Designing an antibody Fv against a cysteine-rich CPCC domain-containing protein

The target is a cysteine-rich CPCC domain-containing protein from Gammaproteobacteria.

Target sequence: MKIEYCPLCGWGPLEKPYESMEELWFSYDICDCCGCEYGLDDNEPYYEKWVSEGCRWLYPEAKPTGWRLQDQLQHQIRPWPPNPLT

Starting Fv, with each chain numbered sequentially: VH: EVQLLESGGGLVQPGGSLRLSCAASGFTFSDYAMSWVRQAPGKGLEWVSSIGGKRRKSYYADSVKGRFTISRDNSKNTLYLQMNSLRAEDTAVYYCARYPGNTGNQGGNTAVWGQGTTVTVSS VL: QAVLTQPASLSASPGASASLTCTLRSGINVGKHSTYWYQQKPGSPPQYLLRYFSDSNKQQGSGVPSRFSGSKDASANAGILLISGLQSEDEADYYCMIFHSGEEVFGGGTKLTVL

Predicted complex (target, then binder):
């Protein structure tokens, strides 16, 4: 199963997709949106922190015009606590 | 307490083989990527090889590719390095290291090193 | 070209500060990597000091004094280890490391001398 979107926050499509979750975790790459370092921060506590801080962008200049959290979260590929929009 | 203990070092002739072992305890072994890092006498740290927690992906330094094989047995909490076709330049202290992990345990997320095992390749 | 470059040596006085640099090769952006720092004393394995990605995403090693801290210099494309209030026991070799495509990449190390 290819990983084309950040599994924590749904940002993508990723420029370099991963062939598996293990490859993503082993990469230690950092998401431009949520700032998650894969292999380190790709976990539920980091997700909860990101949500509690308002789903802020690590690099605000990377945020697309017209961006909506609801649209991004439809790409979330891993089960998380209740969707922050509800 | 997280612990890593290397063994299997020794004196070997060029062209010989050795298998290093690293016994892990104090953490969920299969959750962590692991590596071997070596240090030749008087030199800096040199990464040798790494393996993912689920054993699907491994990486090797160019200097050891084709000669060394990293493996792990998650049921025994043990990391291995099979070293074949040894050369004098492989002489070093070999350290077992744990990558920082995605465990959700805040106290367990740091890199950890073992004490090292010495490999000497000499005629 | 080496991926990480560290000065071979640095000297500083007791009580002063030392700023140890770890410069990434052109094409690898310090803003996209955590910098990991290790201390090694003679005859001992390396010991983890700290990791720095940003002021809000960093980690101090267990038992590592707060006078050790990390930062980045984006204009120099470098990670920085700052050691303030230098003590004689800080005399050691210091290595930086980044993960790059799943591999550990070490700098050549800096020997810090406290005079």
């Amino acid at each position: 199963m290819k990983i084309e979107y950040c599994p924590l926050c749904g940002w993508g499509p990723l420029e370099k997709p991963y062939e598996s979750m293990e490859e993503l975790w082993f990469s230690y790459d950092i998401c431009d949106c949520c700032g998650c370092e894969y292999g380190l921060d790709d976990n539920e506590p980091y997700y909860e922190k990101w949500v509690s801080e308002g789903c802020r962008w690590l690099y605000p200049e990377a945020k697309p015009t017209g961006w909506r959290l609801q649209d991004q979260l439809q790409h979330q590929i891993r089960p998380w606590p209740p969707n922050p929009l509800t | 307490e997280v612990q890593l203990l290397e063994s299997g070092g020794g004196l070997v002739q060029p062209g010989g083989s050795l298998r290093l072992s690293c016994a892990a305890s104090g953490f969920t072994f299969s959750d962590y990527a692991m590596s071997w890092v070596r240090q030749a006498p008087g030199k800096g740290l040199e990464w040798v090889s790494s393996i993912g927690g689920k054993r699907r992906k491994s990486y090797y330094a160019d200097s050891v590719k084709g000669r060394f094989t990293i493996s792990r047995d998650n049921s025994k909490n043990t990391l291995y390095l099979q070293m074949n076709s040894l050369r004098a330049e492989d002489t070093a202290v070999y350290y077992c290291a744990r990558y920082p992990g995605n465990t959700g345990n805040q106290g367990g997320n740091t890199a950890v090193w073992g004490q090292g095992t010495t490999v000497t390749v000499s005629s | 070209q080496a991926v990480l470059t560290q000065p071979a040596s640095l000297s500083a006085s007791p009580g002063a500060s030392a700023s140890l640099t770890c410069t990434l090769r052109s094409g690898i952006n310090v803003g996209k990597h955590s910098t990991y720092w290790y201390q090694q004393k003679p005859g001992s394995p390396p010991q983890y000091l700290l990791r720095y990605f940003s002021d809000s995403n960093k980690q101090q090693g267990s038992g590592v004094p707060s006078r050790f801290s990390g930062s980045k210099d984006a204009s120099a494309n470098a990670g920085i280890l700052l050691i303030s209030g230098l003590q004689s026991e800080d005399e050691a070799d210091y290595y930086c490391m980044i993960f790059h495509s799943g591999e550990e990449v070490f700098g050549g190390g800096t020997k810090l001398t406290v005079l």

All structures and effects on binding here are a prediction model's estimates, presumably reasonable but never measured.

1. What does light-chain Gly102→Arg, in CDR-L3, do to the starting design? Result: Predicted binding is improved, and this design becomes the incumbent, the best so far and the basis for the next edit. Glycine only grazes target Phe26 and Ser27. Arginine rests against Ser27 and forms salt bridges with target Glu23 and Asp29, so the gain plausibly comes from placing a positive charge among acidic groups.

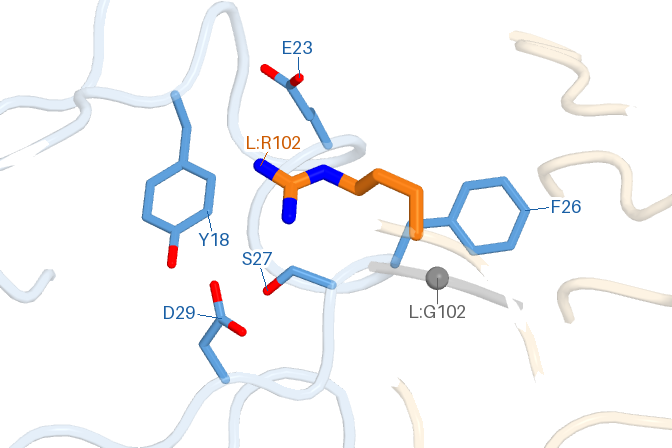
Light-chain Gly102→Arg near target Glu23, Ser27 and Asp29, with the old side chain in gray, the new one in orange and target residues in blue. Each close-up shows one of several predicted models, with close polar atoms joined by dashes; a bond that most other predictions lack is treated as absent in the text.

2. How does light-chain Gly31→Arg, in CDR-L1, fare against the incumbent? Result: The edit is expected to enhance affinity greatly and is carried forward. The backbone hydrogen bond to target Tyr59 remains, while the new side chain lies against that tyrosine and forms a salt bridge with target Glu61. Arginine seems to suit this site because its long stem can cover an aromatic ring while its charged tip reaches a carboxylate.

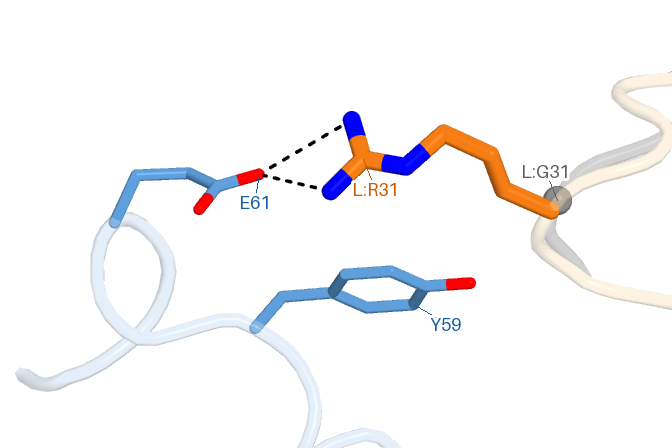
Light-chain Gly31→Arg beside target Tyr59 and Glu61.

3. What follows from adding a hydroxyl in CDR-L2, with light-chain Phe53→Tyr? Result: Predicted binding is reduced, so the incumbent stands. Either ring sits against target Ile30 and Leu58, and the contacts alone do not explain the loss. One possibility is that a larger, more polar side chain is harder to accommodate on this hydrophobic patch.

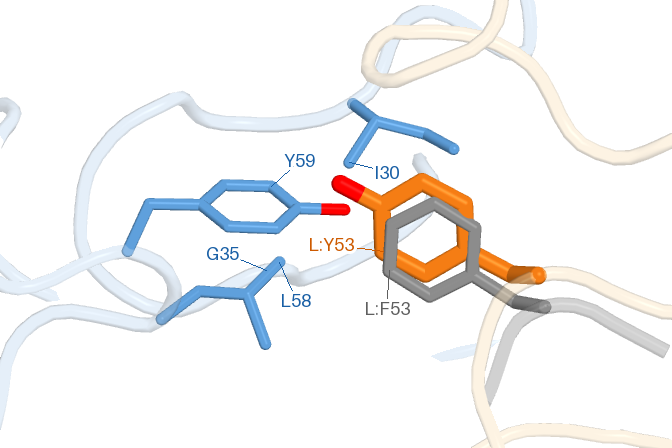
Light-chain Phe53→Tyr with target Ile30, Gly35, Leu58 and Tyr59.

4. What happens when an amide in CDR-L2 becomes an acid, in light-chain Asn57→Asp? Result: This is predicted to be severely damaging and is discarded. Asparagine hydrogen-bonds to target Asp41, whereas aspartate puts a negative charge beside it, probably turning attraction into repulsion. Also lost are the backbone hydrogen bond from light-chain Ser56 to target Lys49 and the salt bridge from light-chain Arg102 to target Asp29.

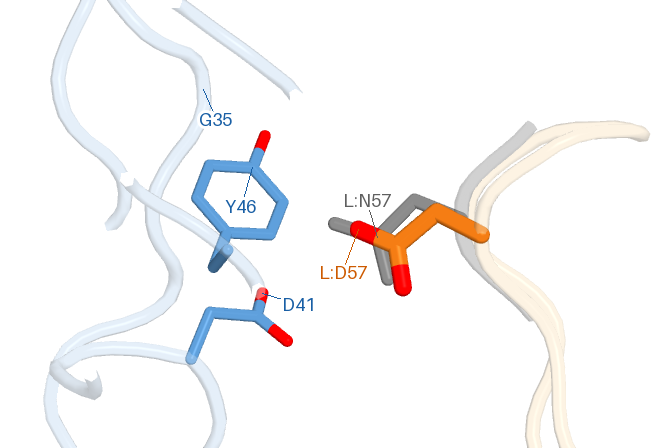
Light-chain Asn57→Asp among target Gly35, Asp41 and Tyr46.

5. What is the effect of heavy-chain Tyr59→Ala, in CDR-H2? Result: The edit is predicted to diminish binding, and tyrosine stays. Its ring leans on target Phe26, while alanine makes no lasting contact. Salt bridges shift too: heavy-chain Lys57 now pairs with target Glu23, but light-chain Arg51 and Arg102 lose their pairings with target Glu37 and Asp29, respectively. The missing aromatic packing is the most direct explanation, though these shifts may contribute.

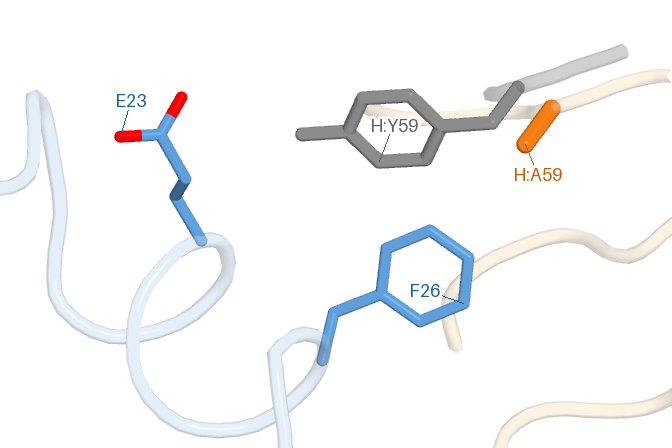
Heavy-chain Tyr59→Ala near target Glu23 and Phe26.

6. How does the design respond to light-chain Ser34→Met, in CDR-L1? Result: Predicted binding is sharply reduced, and the incumbent is retained. Serine hydrogen-bonds to target Glu37. With methionine, the complex cannot be modelled reliably, so its contacts are unknown. A long nonpolar side chain cannot replace the hydroxyl as a partner for the carboxylate, and it may also crowd the site.

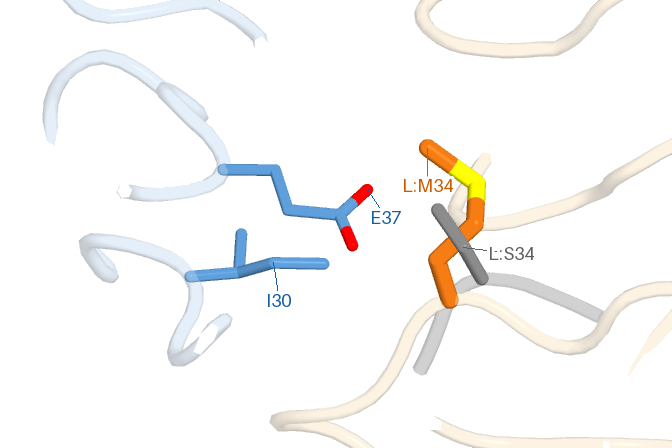
Light-chain Ser34→Met with target Ile30 and Glu37.

7. What if the first edit is undone, with light-chain Arg102→Gly? Result: Predicted binding is essentially unchanged, and the incumbent keeps arginine. In the incumbent, this side chain touches target Tyr18 and Ser27 and pairs with target Asp29; glycine holds none of these contacts. A new salt bridge between heavy-chain Lys57 and target Glu23 may compensate. The benefit seen in trial 1 thus appears to depend on the rest of the design.

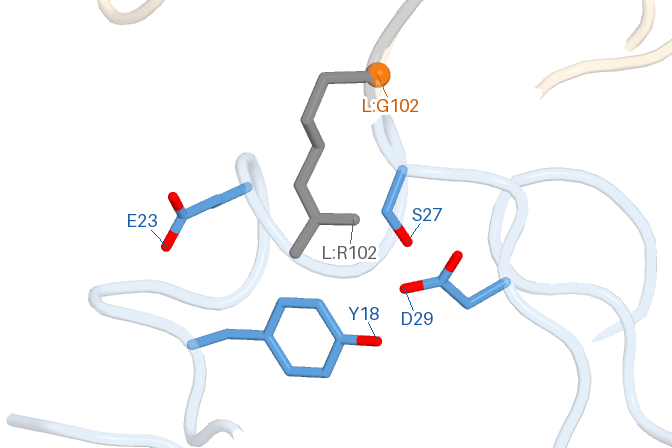
Light-chain Arg102→Gly near target Tyr18, Glu23, Ser27 and Asp29.

8. What comes of light-chain Phe99→Leu, in CDR-L3? Result: The edit is expected to reduce affinity greatly and is not adopted. Phenylalanine lies against target Tyr28, but the leucine variant has no dependable placement on the target from which to read contacts. Since leucine is also hydrophobic, the reach and flat face of the ring are probably what matter here.

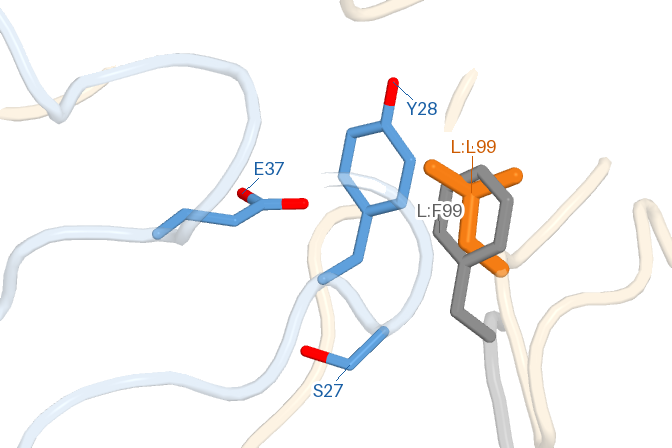
Light-chain Phe99→Leu beside target Ser27, Tyr28 and Glu37.

9. How does heavy-chain Arg55→Gly, in CDR-H2, compare with the incumbent? Result: It is predicted to be advantageous, giving a new incumbent. Arginine merely brushes target Glu22, and glycine has no persistent contact, so direct interactions do not account for the gain. Glycine might let the loop take a more comfortable backbone conformation, or ease repulsion among the neighboring heavy-chain Lys54, Arg56 and Lys57.

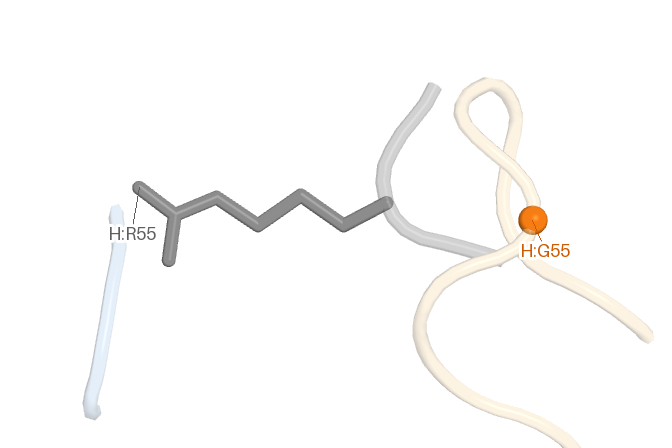
Heavy-chain Arg55→Gly, with the earlier binder superimposed on the new pose and no target residue near enough to draw.

10. What does heavy-chain Lys57→Asn do in the same loop? Result: The edit is predicted to be tolerated, with no clear gain, and lysine remains. Both side chains contact target Phe26, and in the variant heavy-chain Thr103 also meets target Trp25. The packing at heavy-chain position 57 apparently needs neither the full length of lysine nor its charge.

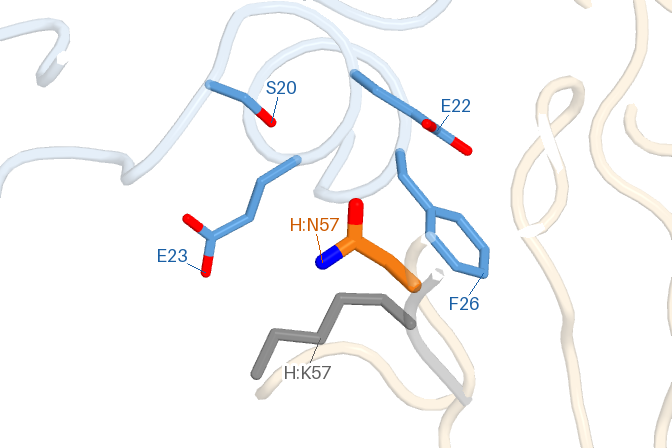
Heavy-chain Lys57→Asn with target Ser20, Glu22, Glu23 and Phe26.

11. What if the second edit is undone, with light-chain Arg31→Gly? Result: Predicted binding is reduced, so arginine is kept. Glycine preserves the backbone hydrogen bond to target Tyr59 but gives up both the packing on that ring and the salt bridge to target Glu61. Light-chain Lys32 takes up contact with the tyrosine, seemingly without making up the difference. Together with trial 2, this points to a contribution from the arginine side chain itself.

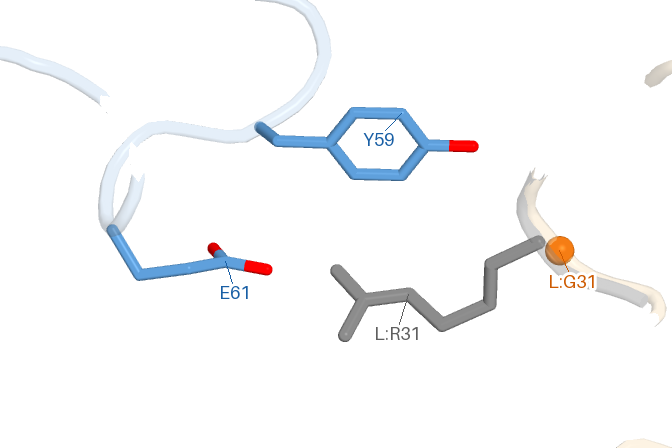
Light-chain Arg31→Gly beside target Tyr59 and Glu61.

12. What happens when CDR-H2 gains a side chain through heavy-chain Gly53→Lys? Result: Expected affinity is about the same, and the edit is set aside. Glycine has no regular partner on the target, whereas lysine reaches target Trp25. Heavy-chain Tyr59 also gains a hydrogen bond to target Glu23, and light-chain Arg102 settles against target Tyr18. The added contacts bring no net benefit, perhaps because ordering a flexible lysine has a cost of its own.

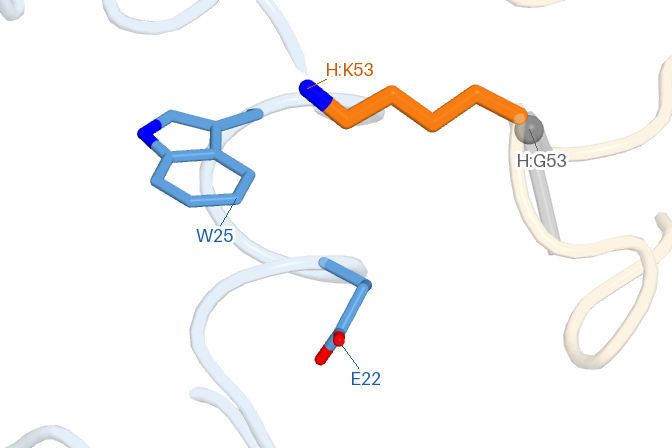
Heavy-chain Gly53→Lys near target Glu22 and Trp25.

13. What is the effect of a charge reversal in CDR-H2, heavy-chain Lys54→Asp? Result: Predicted binding is effectively unchanged, leaving the incumbent in place. Both residues touch target Glu22, although aspartate brings a like charge close to it, and heavy-chain Lys57 gains contact with target Glu23. Compared with trial 4, the penalty may be small because no side-chain hydrogen bond is given up, or because water screens the charges here.

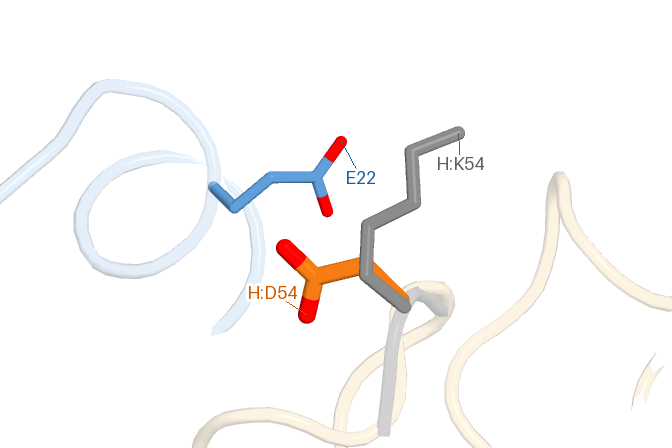
Heavy-chain Lys54→Asp next to target Glu22.

14. How does light-chain Phe53→Val, in CDR-L2, turn out? Result: The edit is predicted to boost binding and joins the incumbent. Valine keeps the contact with target Ile30 but no longer reaches target Leu58. Elsewhere, light-chain Tyr36 closes against target Glu37, light-chain Arg51 forms a salt bridge with target Asp41, and heavy-chain Arg56 pairs with target Glu22, although light-chain Arg31 loses its backbone hydrogen bond to target Tyr59. A compact hydrophobic residue may let the surrounding interface seat better, which would also fit the loss with the larger tyrosine.

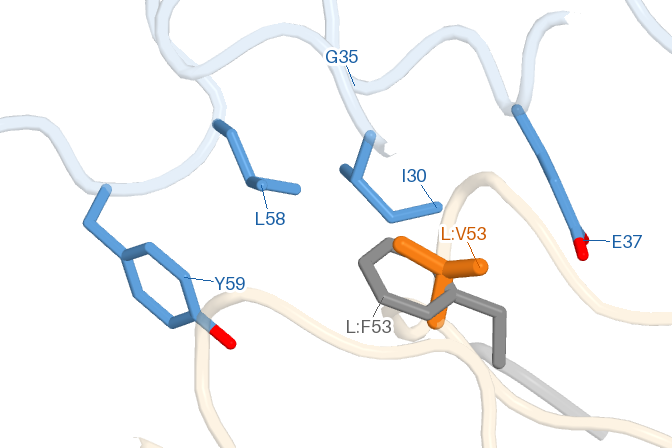
Light-chain Phe53→Val with target Ile30, Glu37 and Leu58.

15. What follows from light-chain Asn57→Trp in the same loop? Result: It is expected to reduce affinity, and asparagine stays. In the incumbent, the amide hydrogen-bonds to target Asp41 and the backbone of target Gly35 while resting against target Tyr46. Tryptophan instead lies on target Cys34, Gly35, Arg56 and Leu58, and heavy-chain Pro100 loses its packing with target Tyr28. Both this edit and the aspartate of trial 4 remove the bond to Asp41, suggesting that a well-placed donor matters more here than added surface.

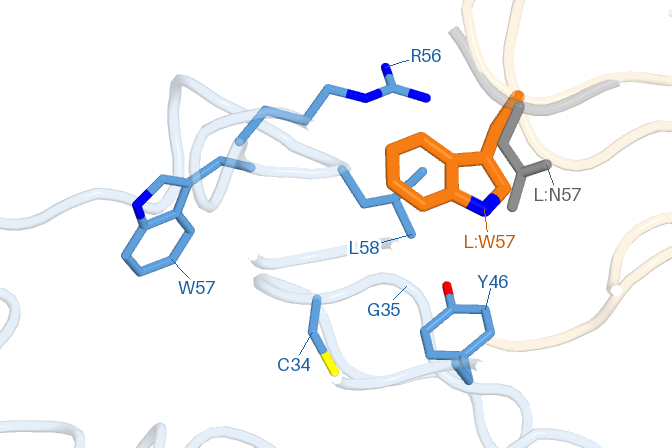
Light-chain Asn57→Trp near target Cys34, Gly35, Tyr46, Arg56 and Leu58, with the earlier binder superimposed on the new pose.

16. What does heavy-chain Asn102→Phe do in CDR-H3? Result: Predicted binding is about level with that of the incumbent, which is retained. Phenylalanine preserves the backbone-to-backbone hydrogen bond with target Gly39 and the packing against target Gly39 and Leu40. It gives up hydrogen bonds to target Asn43 and the backbone of target Asp42, but meets target Trp25. Aromatic packing seems roughly to repay the lost polar contacts.

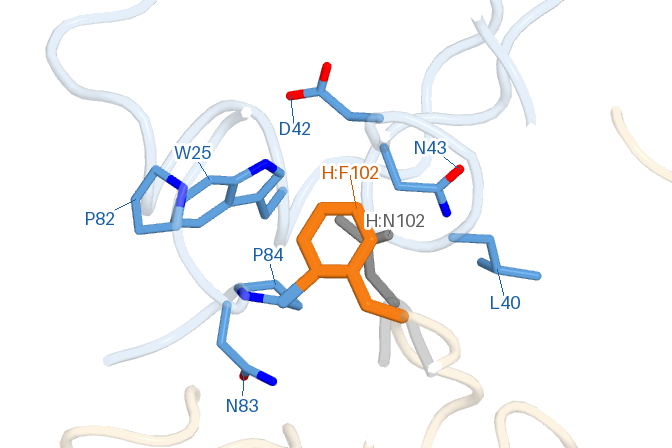
Heavy-chain Asn102→Phe among target Trp25, Leu40, Asp42 and Asn43.

17. How does a larger ring fare there, in heavy-chain Asn102→Trp? Result: The edit is predicted to be tolerated without real advantage and is not carried forward. Tryptophan exchanges asparagine's side-chain contacts for packing against target Glu22 and Trp25, while light-chain Arg102 comes near the like charge of target Lys16. The backbone hydrogen bond to target Gly39 survives with asparagine, phenylalanine and tryptophan alike, which may explain their similar outcomes.

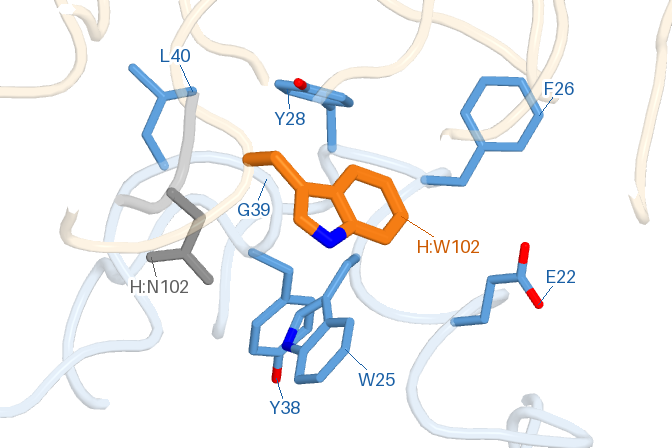
Heavy-chain Asn102→Trp with target Glu22, Trp25, Gly39 and Leu40.

The best design overall is the incumbent from trial 14, which combines light-chain Gly31→Arg, Phe53→Val and Gly102→Arg with heavy-chain Arg55→Gly. Its predicted binding is greatly improved over the start, and its interface is modelled with confidence.

Final sequence: VH: EVQLLESGGGLVQPGGSLRLSCAASGFTFSDYAMSWVRQAPGKGLEWVSSIGGKGRKSYYADSVKGRFTISRDNSKNTLYLQMNSLRAEDTAVYYCARYPGNTGNQGGNTAVWGQGTTVTVSS VL: QAVLTQPASLSASPGASASLTCTLRSGINVRKHSTYWYQQKPGSPPQYLLRYVSDSNKQQGSGVPSRFSGSKDASANAGILLISGLQSEDEADYYCMIFHSREEVFGGGTKLTVL

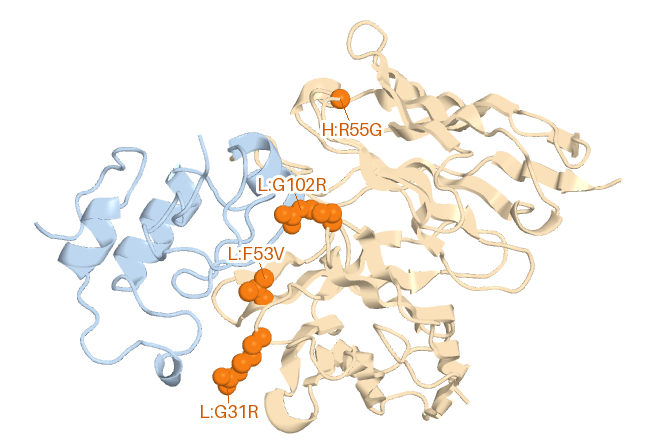
The whole final complex, with the target in pale blue, the binder in pale orange and the side chains that differ from the start as orange spheres.

The predictions favor a binder that meets this target's aromatic residues with rings and its acidic residues with hydrogen-bond donors or well-placed positive charges. Heavy-chain Tyr59 covers target Phe26, light-chain Phe99 covers target Tyr28, and heavy-chain Tyr99, which no trial tests, touches both. On the light chain, the preferred residues are a small donor, Ser34, at target Glu37; a neutral amide, Asn57, at target Asp41; a compact hydrophobe, Val53, at target Ile30; and a long cation, Arg31, spanning target Tyr59 and Glu61.

Positive charge is not favored everywhere. Light-chain Arg102 helps at first but later appears dispensable, and glycine is preferred to arginine at heavy-chain position 55. Heavy-chain positions 53, 54, 57 and 102 accept the alternatives tried, with position 102 always keeping its backbone bond to target Gly39. The predictions argue against removing the ring at heavy-chain position 59 or light-chain position 99 and, on the light chain, against a long nonpolar residue at 34, tyrosine at 53, or an acid or bulky ring at 57.